User: The target, an orphan protein, presents a mostly helical site where nonpolar side chains lie among acidic ones. How can a 66-residue minibinder cover such a surface while satisfying the polar groups it shields from water?

Target: MKDWLNVQDYLFAIDQVGDWEGQEETVAENLNELIHIAWQTLPEESDAETIDRIIEGIWEHLRGDTAILDAENEELIDWVLHYVAHQLENNLDEEI

Starting binder: SREARTRATLRALYEFNAARFERDWPEIERLLSEAIGSGDDELAREILGYIRRFRQMMARLAIRIA

Structure prediction before any mutation:
């Protein structure tokens, strides 16, 4: 079973999501839900560097997107799953 | 095509995670029961959150690969 305590190292604190005019807690909570989903989707053998890169990429995409204010946004969940799959596809393509 | 390859990867993720969850479910259920029985509310919430998010993930993956 995947060690869900390790996901805590990838989560964003309220003071790490920038200025959202008082909505920082909502942004952090919704971002962290998406991070949990991405983390759960990743294969158990994924190394920490790959997980970090993918999670940072998710935040870079979402940090300017007001869609993150919508809890349980299905379009964002779909985007995250597609992003993770695309990142894993690129890594698999580097086989010799 | 790129879309076809991404869909194939999403299908692989769906199948892998379905098998992983089925394999892990007895232990997940046991841990949740123990957290509830011992009054460890924080751990129980984390386990319930894991289950809920897993179900969300699988539902969205199933739609994307249909």
């Amino acid at each position: 079973m995947k060690d869900w305590l390790n996901v805590q190292d990838y989560l964003f604190a309220i003071d790490q999501v920038g200025d959202w005019e008082g909505q920082e807690e909502t942004v952090a909570e919704n971002l962290n839900e998406l991070i949990h989903i991405a983390w759960q989707t990743l294969p158990e053998e994924s190394d920490a560097e790959t997980i970090d890169r993918i999670i940072e990429g998710i935040w870079e995409h979402l940090r300017g997107d007001t869609a993150i204010l919508d809890a349980e946004n299905e379009e964002l969940i779909d985007w995250v799953l597609h992003y993770v799959a695309h990142q894993l596809e690129n890594n698999l393509d580097e086989e010799i | 095509s790129r879309e076809a390859r991404t869909r194939a990867t999403l299908r692989a993720l769906y199948e892998f995670n379905a098998a992983r969850f089925e394999r892990d479910w007895p232990e997940i259920e046991r841990l949740l029961s123990e957290a509830i029985g011992s009054g460890d509310d924080e751990l129980a919430r984390e386990i319930l959150g894991y289950i809920r998010r897993f179900r969300q993930m699988m539902a969205r993956l199933a739609i994307r690969i249909a």

Model: We can compare binder variants, each against the best design so far. All structures and binding effects here are computed, with no experimental measurements behind them.

User: If T6R were built, would it beat the starting design?

Model: Probably not; it is predicted to fall far short. T6, in the binder's first helix, rests against target H82 and hydrogen-bonds to target E89. With arginine, no reliable binding pose emerges, perhaps because the long side chain does not fit.

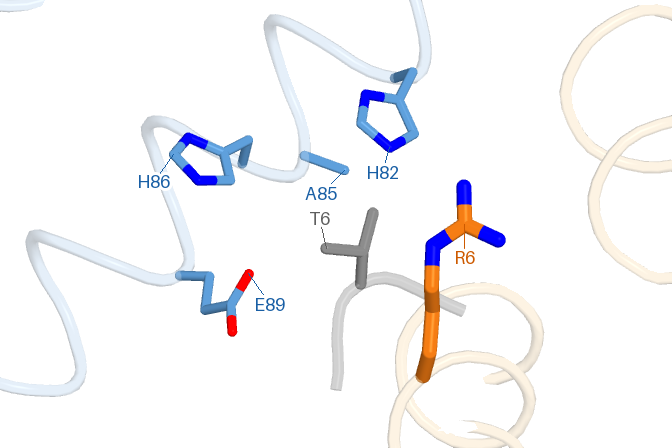
T6R overlaid on the earlier pose near target H82 and E89, with the old side chain gray, the new orange and target residues blue. Each close-up shows one of several predicted models, with close polar atoms joined by dashes; the discussion ignores those that don't recur across predictions.

User: Does R53K/R60K bind more tightly?

Model: No, predicted binding is weaker. These second-helix positions keep their salt bridges to target E33 and E74, but position 53 loses contact with target I37, and position 60 loses its bridge to target D78. Arginine's broader charged tip may reach more partners.

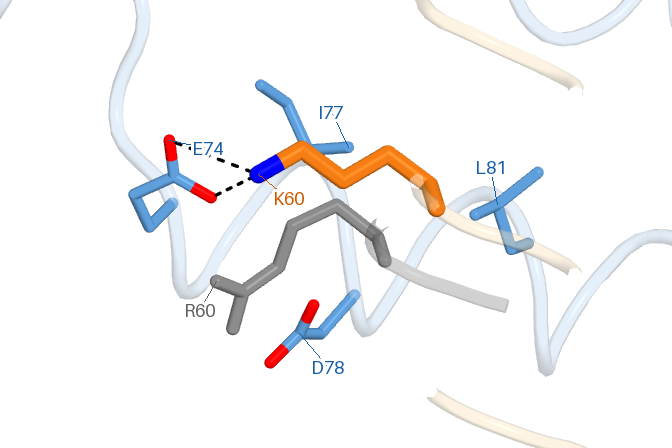
R60K beside target E74, I77, D78 and L81.

User: Does F16M undermine what the design already does well?

Model: No, it brings a large predicted gain and is carried forward. Both side chains touch target P43 from the first helix, but binder R20 now also hydrogen-bonds to the backbone of target L42. Flexible methionine may let the helix settle better against this loop.

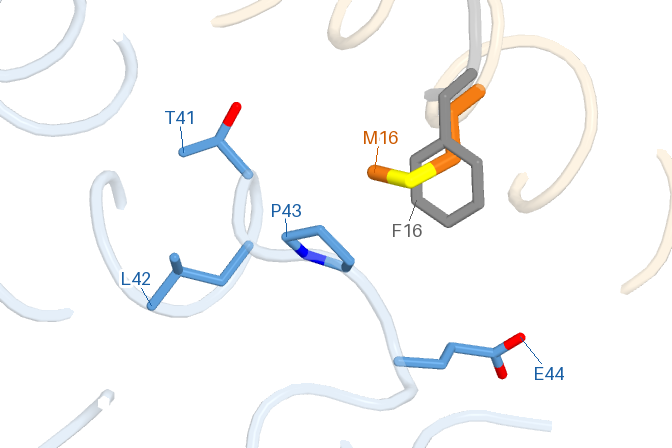
F16M beside target L42 and P43.

User: Does T6K/D24Y retain, exceed or fall short of the best design so far?

Model: It falls far short in the prediction, with no dependable pose. It replaces T6, which meets target H82 and E89, and D24, which touches target M1. Removing a negative charge near target E44 might seem helpful, but any benefit is masked, possibly by another long residue at position 6.

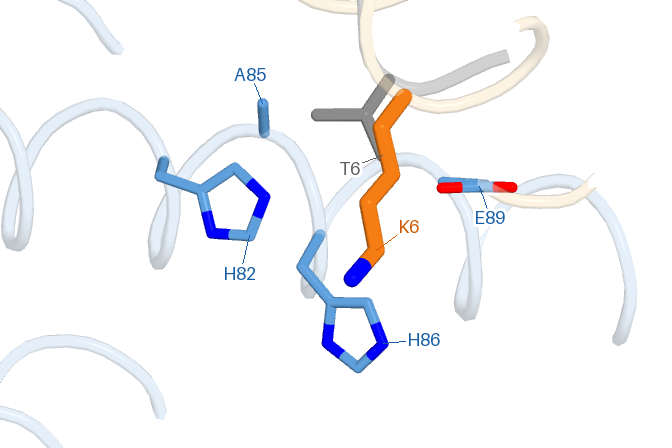
T6K near target H82, H86 and E89.

User: Would L31D/A59T beat the best design so far?

Model: Most likely, yes; predicted binding improves, and both mutations stay. In the first helix, D31 replaces leucine's packing against target W4 with a hydrogen bond, plausibly to the ring NH. Binder L43 gains contact with that tryptophan, while binder N17 and E27 gain hydrogen bonds to target T41 and the K2 backbone. Position 59 makes no lasting contact either way, though its contribution cannot be separated.

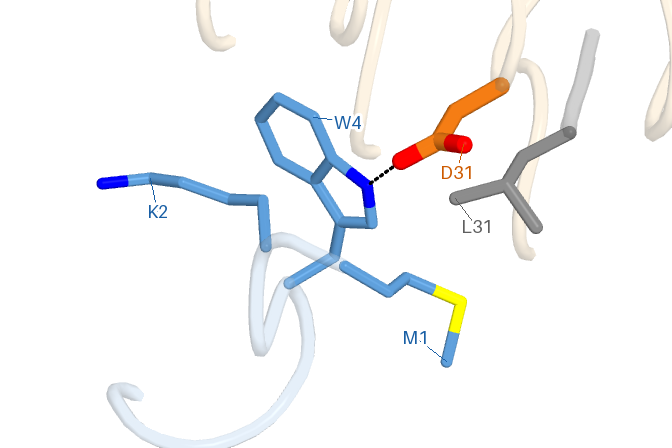
L31D beside target M1, K2 and W4.

User: Does E27Y/L43K bind more tightly?

Model: No, computed binding is weaker. E27's hydrogen bond to the target K2 backbone and L43's contact with target W4 vanish, and neither replacement engages steadily. Binder I28 and D31 also lose that tryptophan, suggesting this whole end loosens.

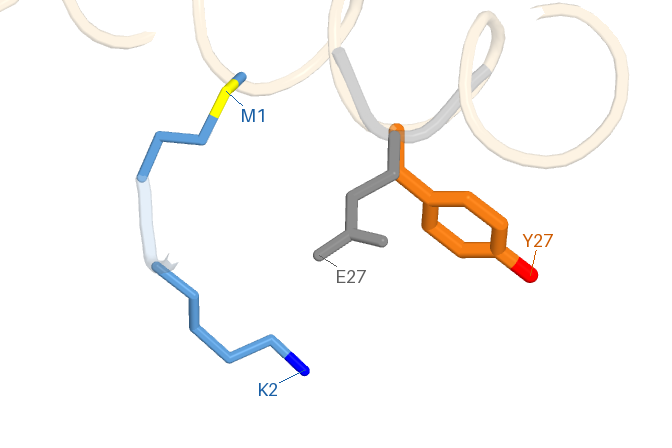
E27Y near target M1 and K2.

User: Does L13E/D31Q undermine the design?

Model: Yes, severely: the prediction finds no convincing pose. L13 lies against target A85 and L88, and D31 hydrogen-bonds to target W4. Forcing a charge into the nonpolar patch is a likely cause, although both mutations may contribute.

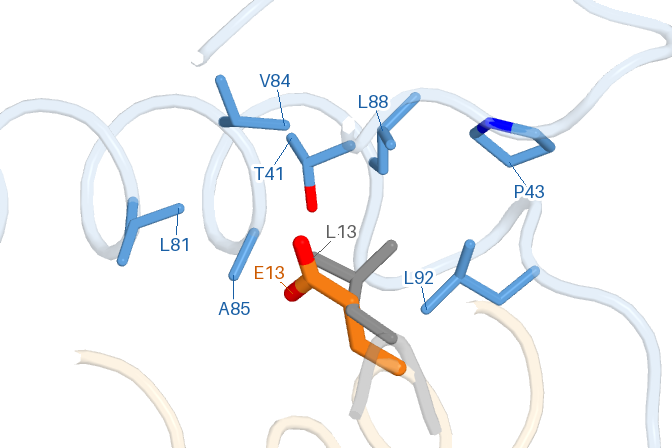
L13E overlaid on the earlier pose near target A85, L88 and L92.

User: Where does R23P/L61F stand against the best design so far?

Model: It is predicted to fall far short, and its placement is uncertain. R23 forms a salt bridge with target E44, and L61 touches target L81. Proline removes the charge and probably disrupts the first helix, but this pair cannot reveal phenylalanine's own effect.

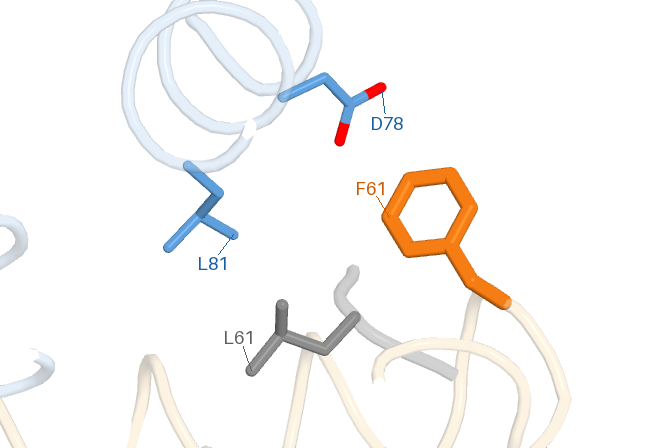
L61F overlaid on the earlier pose near target D78 and L81.

User: If M16I were built, would it come out ahead?

Model: Probably not; the two are predicted to be about even, so methionine stays. Isoleucine loses steady contact with target P43, while binder Q56 picks up target I77. Binder E27's hydrogen bond and R60's bridge to target E74 also go, so the contacts do not readily explain the tie.

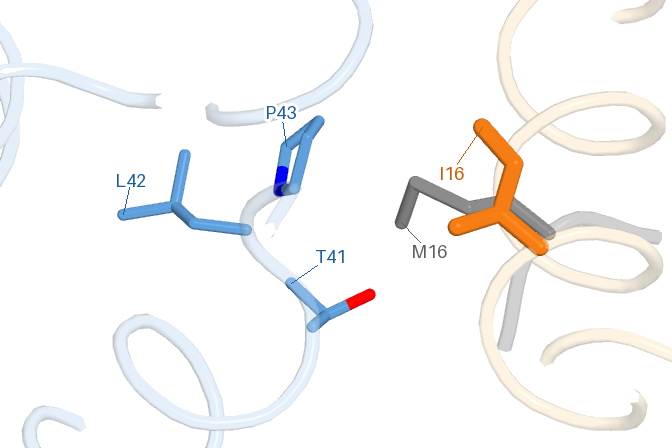
M16I beside target T41, L42 and P43.

User: Does L10N tighten binding?

Model: No, binding is expected to be far weaker, with no trustworthy pose. L10 covers target L81 and A85 from the first helix. Asparagine's amide would probably give up water there without finding hydrogen-bond partners.

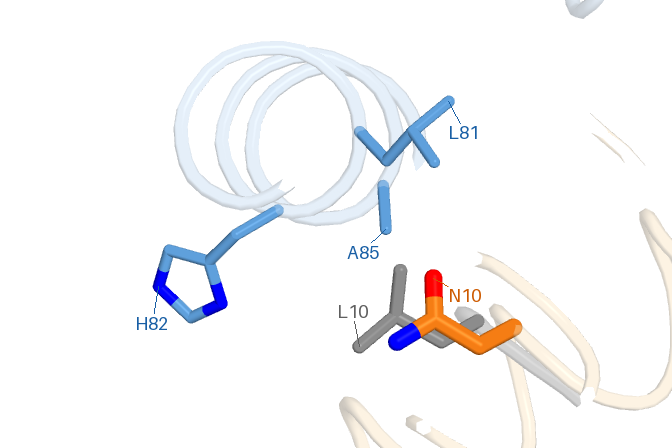
L10N near target L81, H82 and A85.

User: Does R20Y undercut what already works?

Model: Yes, the predicted loss is large, and no clear pose remains. R20 reaches from the first helix to hydrogen-bond with the backbone of target Q40 and L42, and lies against target E44. Tyrosine lacks the positive charge and multiple hydrogen-bond donors that seem to suit this spot.

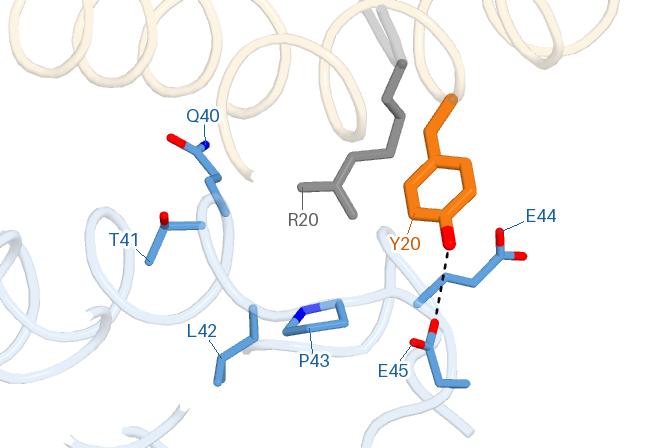
R20Y near target Q40, L42 and E44.

User: Does Y50E/L61F match, exceed or trail the best design so far?

Model: It trails in the prediction. In the second helix, Y50 lies against target K2, W4 and Q40. Glutamate hydrogen-bonds to target H36 and Q40 but abandons the tryptophan. F61 keeps target L81 and adds T41, so lost aromatic packing at position 50 seems the likelier cost.

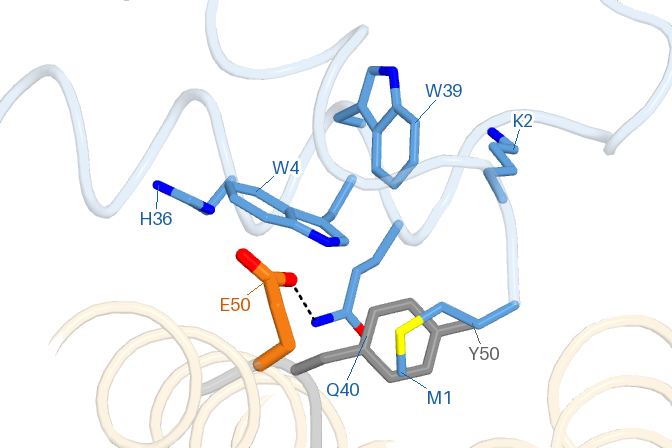
Y50E among target W4, H36, W39 and Q40.

User: Would D31E/L43E be the stronger binder?

Model: Probably not; modelled binding is about level, and neither mutation is kept. E31 touches target W4 without the hydrogen bond, and E43 loses leucine's contact with it. Those two interactions therefore appear dispensable, at least in this combination.

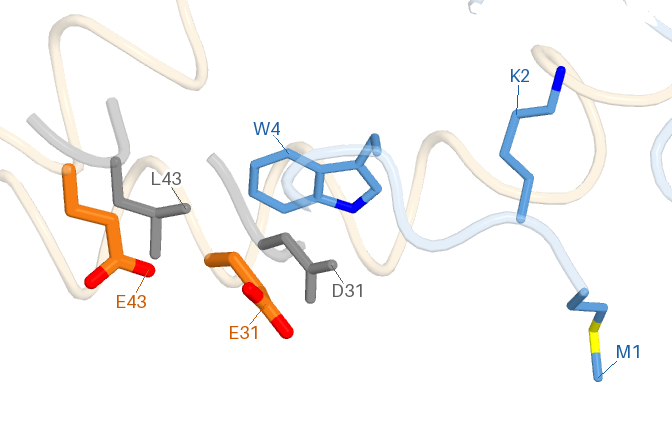
D31E/L43E near target M1, K2 and W4.

User: Does M57R hold the target more tightly?

Model: No, predicted binding is much weaker, without a settled pose. M57, in the second helix, nestles against target I37, Q40 and T41. Arginine probably buries a charge there, which even an acidic target may not compensate.

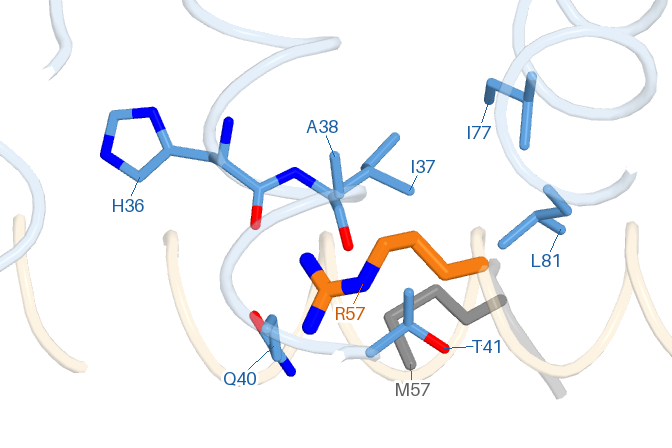
M57R overlaid on the earlier pose near target I37, Q40 and T41.

User: Does T9E undermine the interface?

Model: Yes, by a large predicted margin. T9 rests on target A85. Glutamate instead hydrogen-bonds to target H86 and lies against target E89, while binder R5 loses its salt bridge and binder L10 loses target L81 and A85. Extra length and like-charge repulsion may displace the first helix.

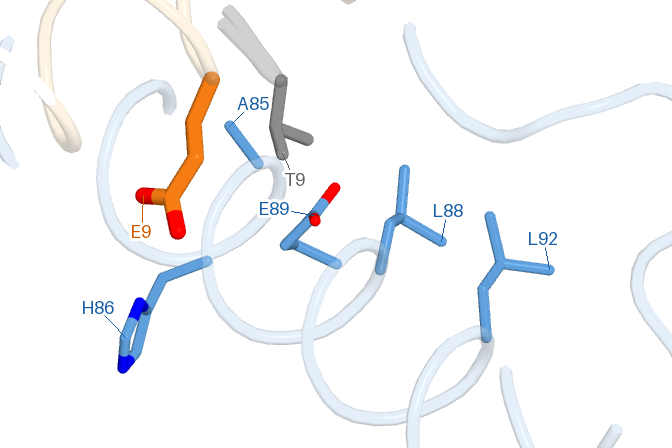
T9E beside target A85, H86 and E89.

User: Does L61Y/R64A retain, exceed or fall short of the best design so far?

Model: It exceeds it in predicted binding, and both mutations are kept. Y61 preserves contact with target L81 and adds a hydrogen bond to target T41. A64 gives up arginine's contact with target D78 and only grazes H82. Tyrosine's ring and hydroxyl plausibly suit this mixed surface, but neither mutation is tested alone.

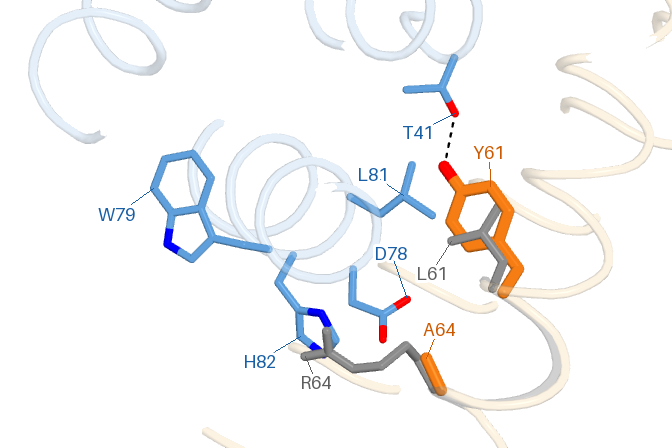
L61Y/R64A near target T41, D78, L81 and H82.

User: Which design is best overall, and what does this target want?

Model: The best carries F16M/L31D/A59T/L61Y/R64A and is predicted to bind far better than the start, with a confidently modelled interface.

Final binder: SREARTRATLRALYEMNAARFERDWPEIERDLSEAIGSGDDELAREILGYIRRFRQMMTRYAIAIA

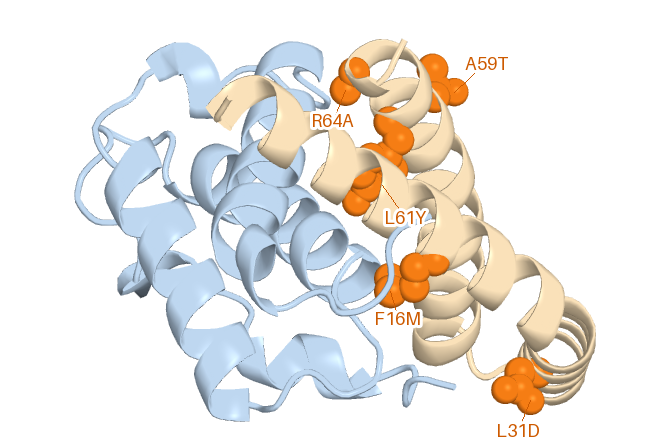
The final complex, with the target pale blue, the binder pale orange and side chains that differ from the start as orange spheres.

The predictions favor a nonpolar core, with binder L10 and L13 over target L81, A85 and L88, and binder M57 against target I37 and T41. Beside it, they favor small threonines at binder positions 6 and 9, and methionine or isoleucine over phenylalanine at 16.

Around that core, they favor binder R20 for the target backbone at Q40 and L42, and arginines at 53 and 60 for the target's acids. Binder Y50 provides aromatic packing on target W4, where an acidic binder residue at 31 also fits, and binder Y61 combines packing with a hydrogen bond. The evidence for positions 31, 50, 53, 60 and 61 comes from paired mutations.

The predictions disfavor polar or charged residues in the core, long charged ones at 6 and 9, and probably proline within a helix. A new hydrogen bond appears to be a poor trade when it costs established packing.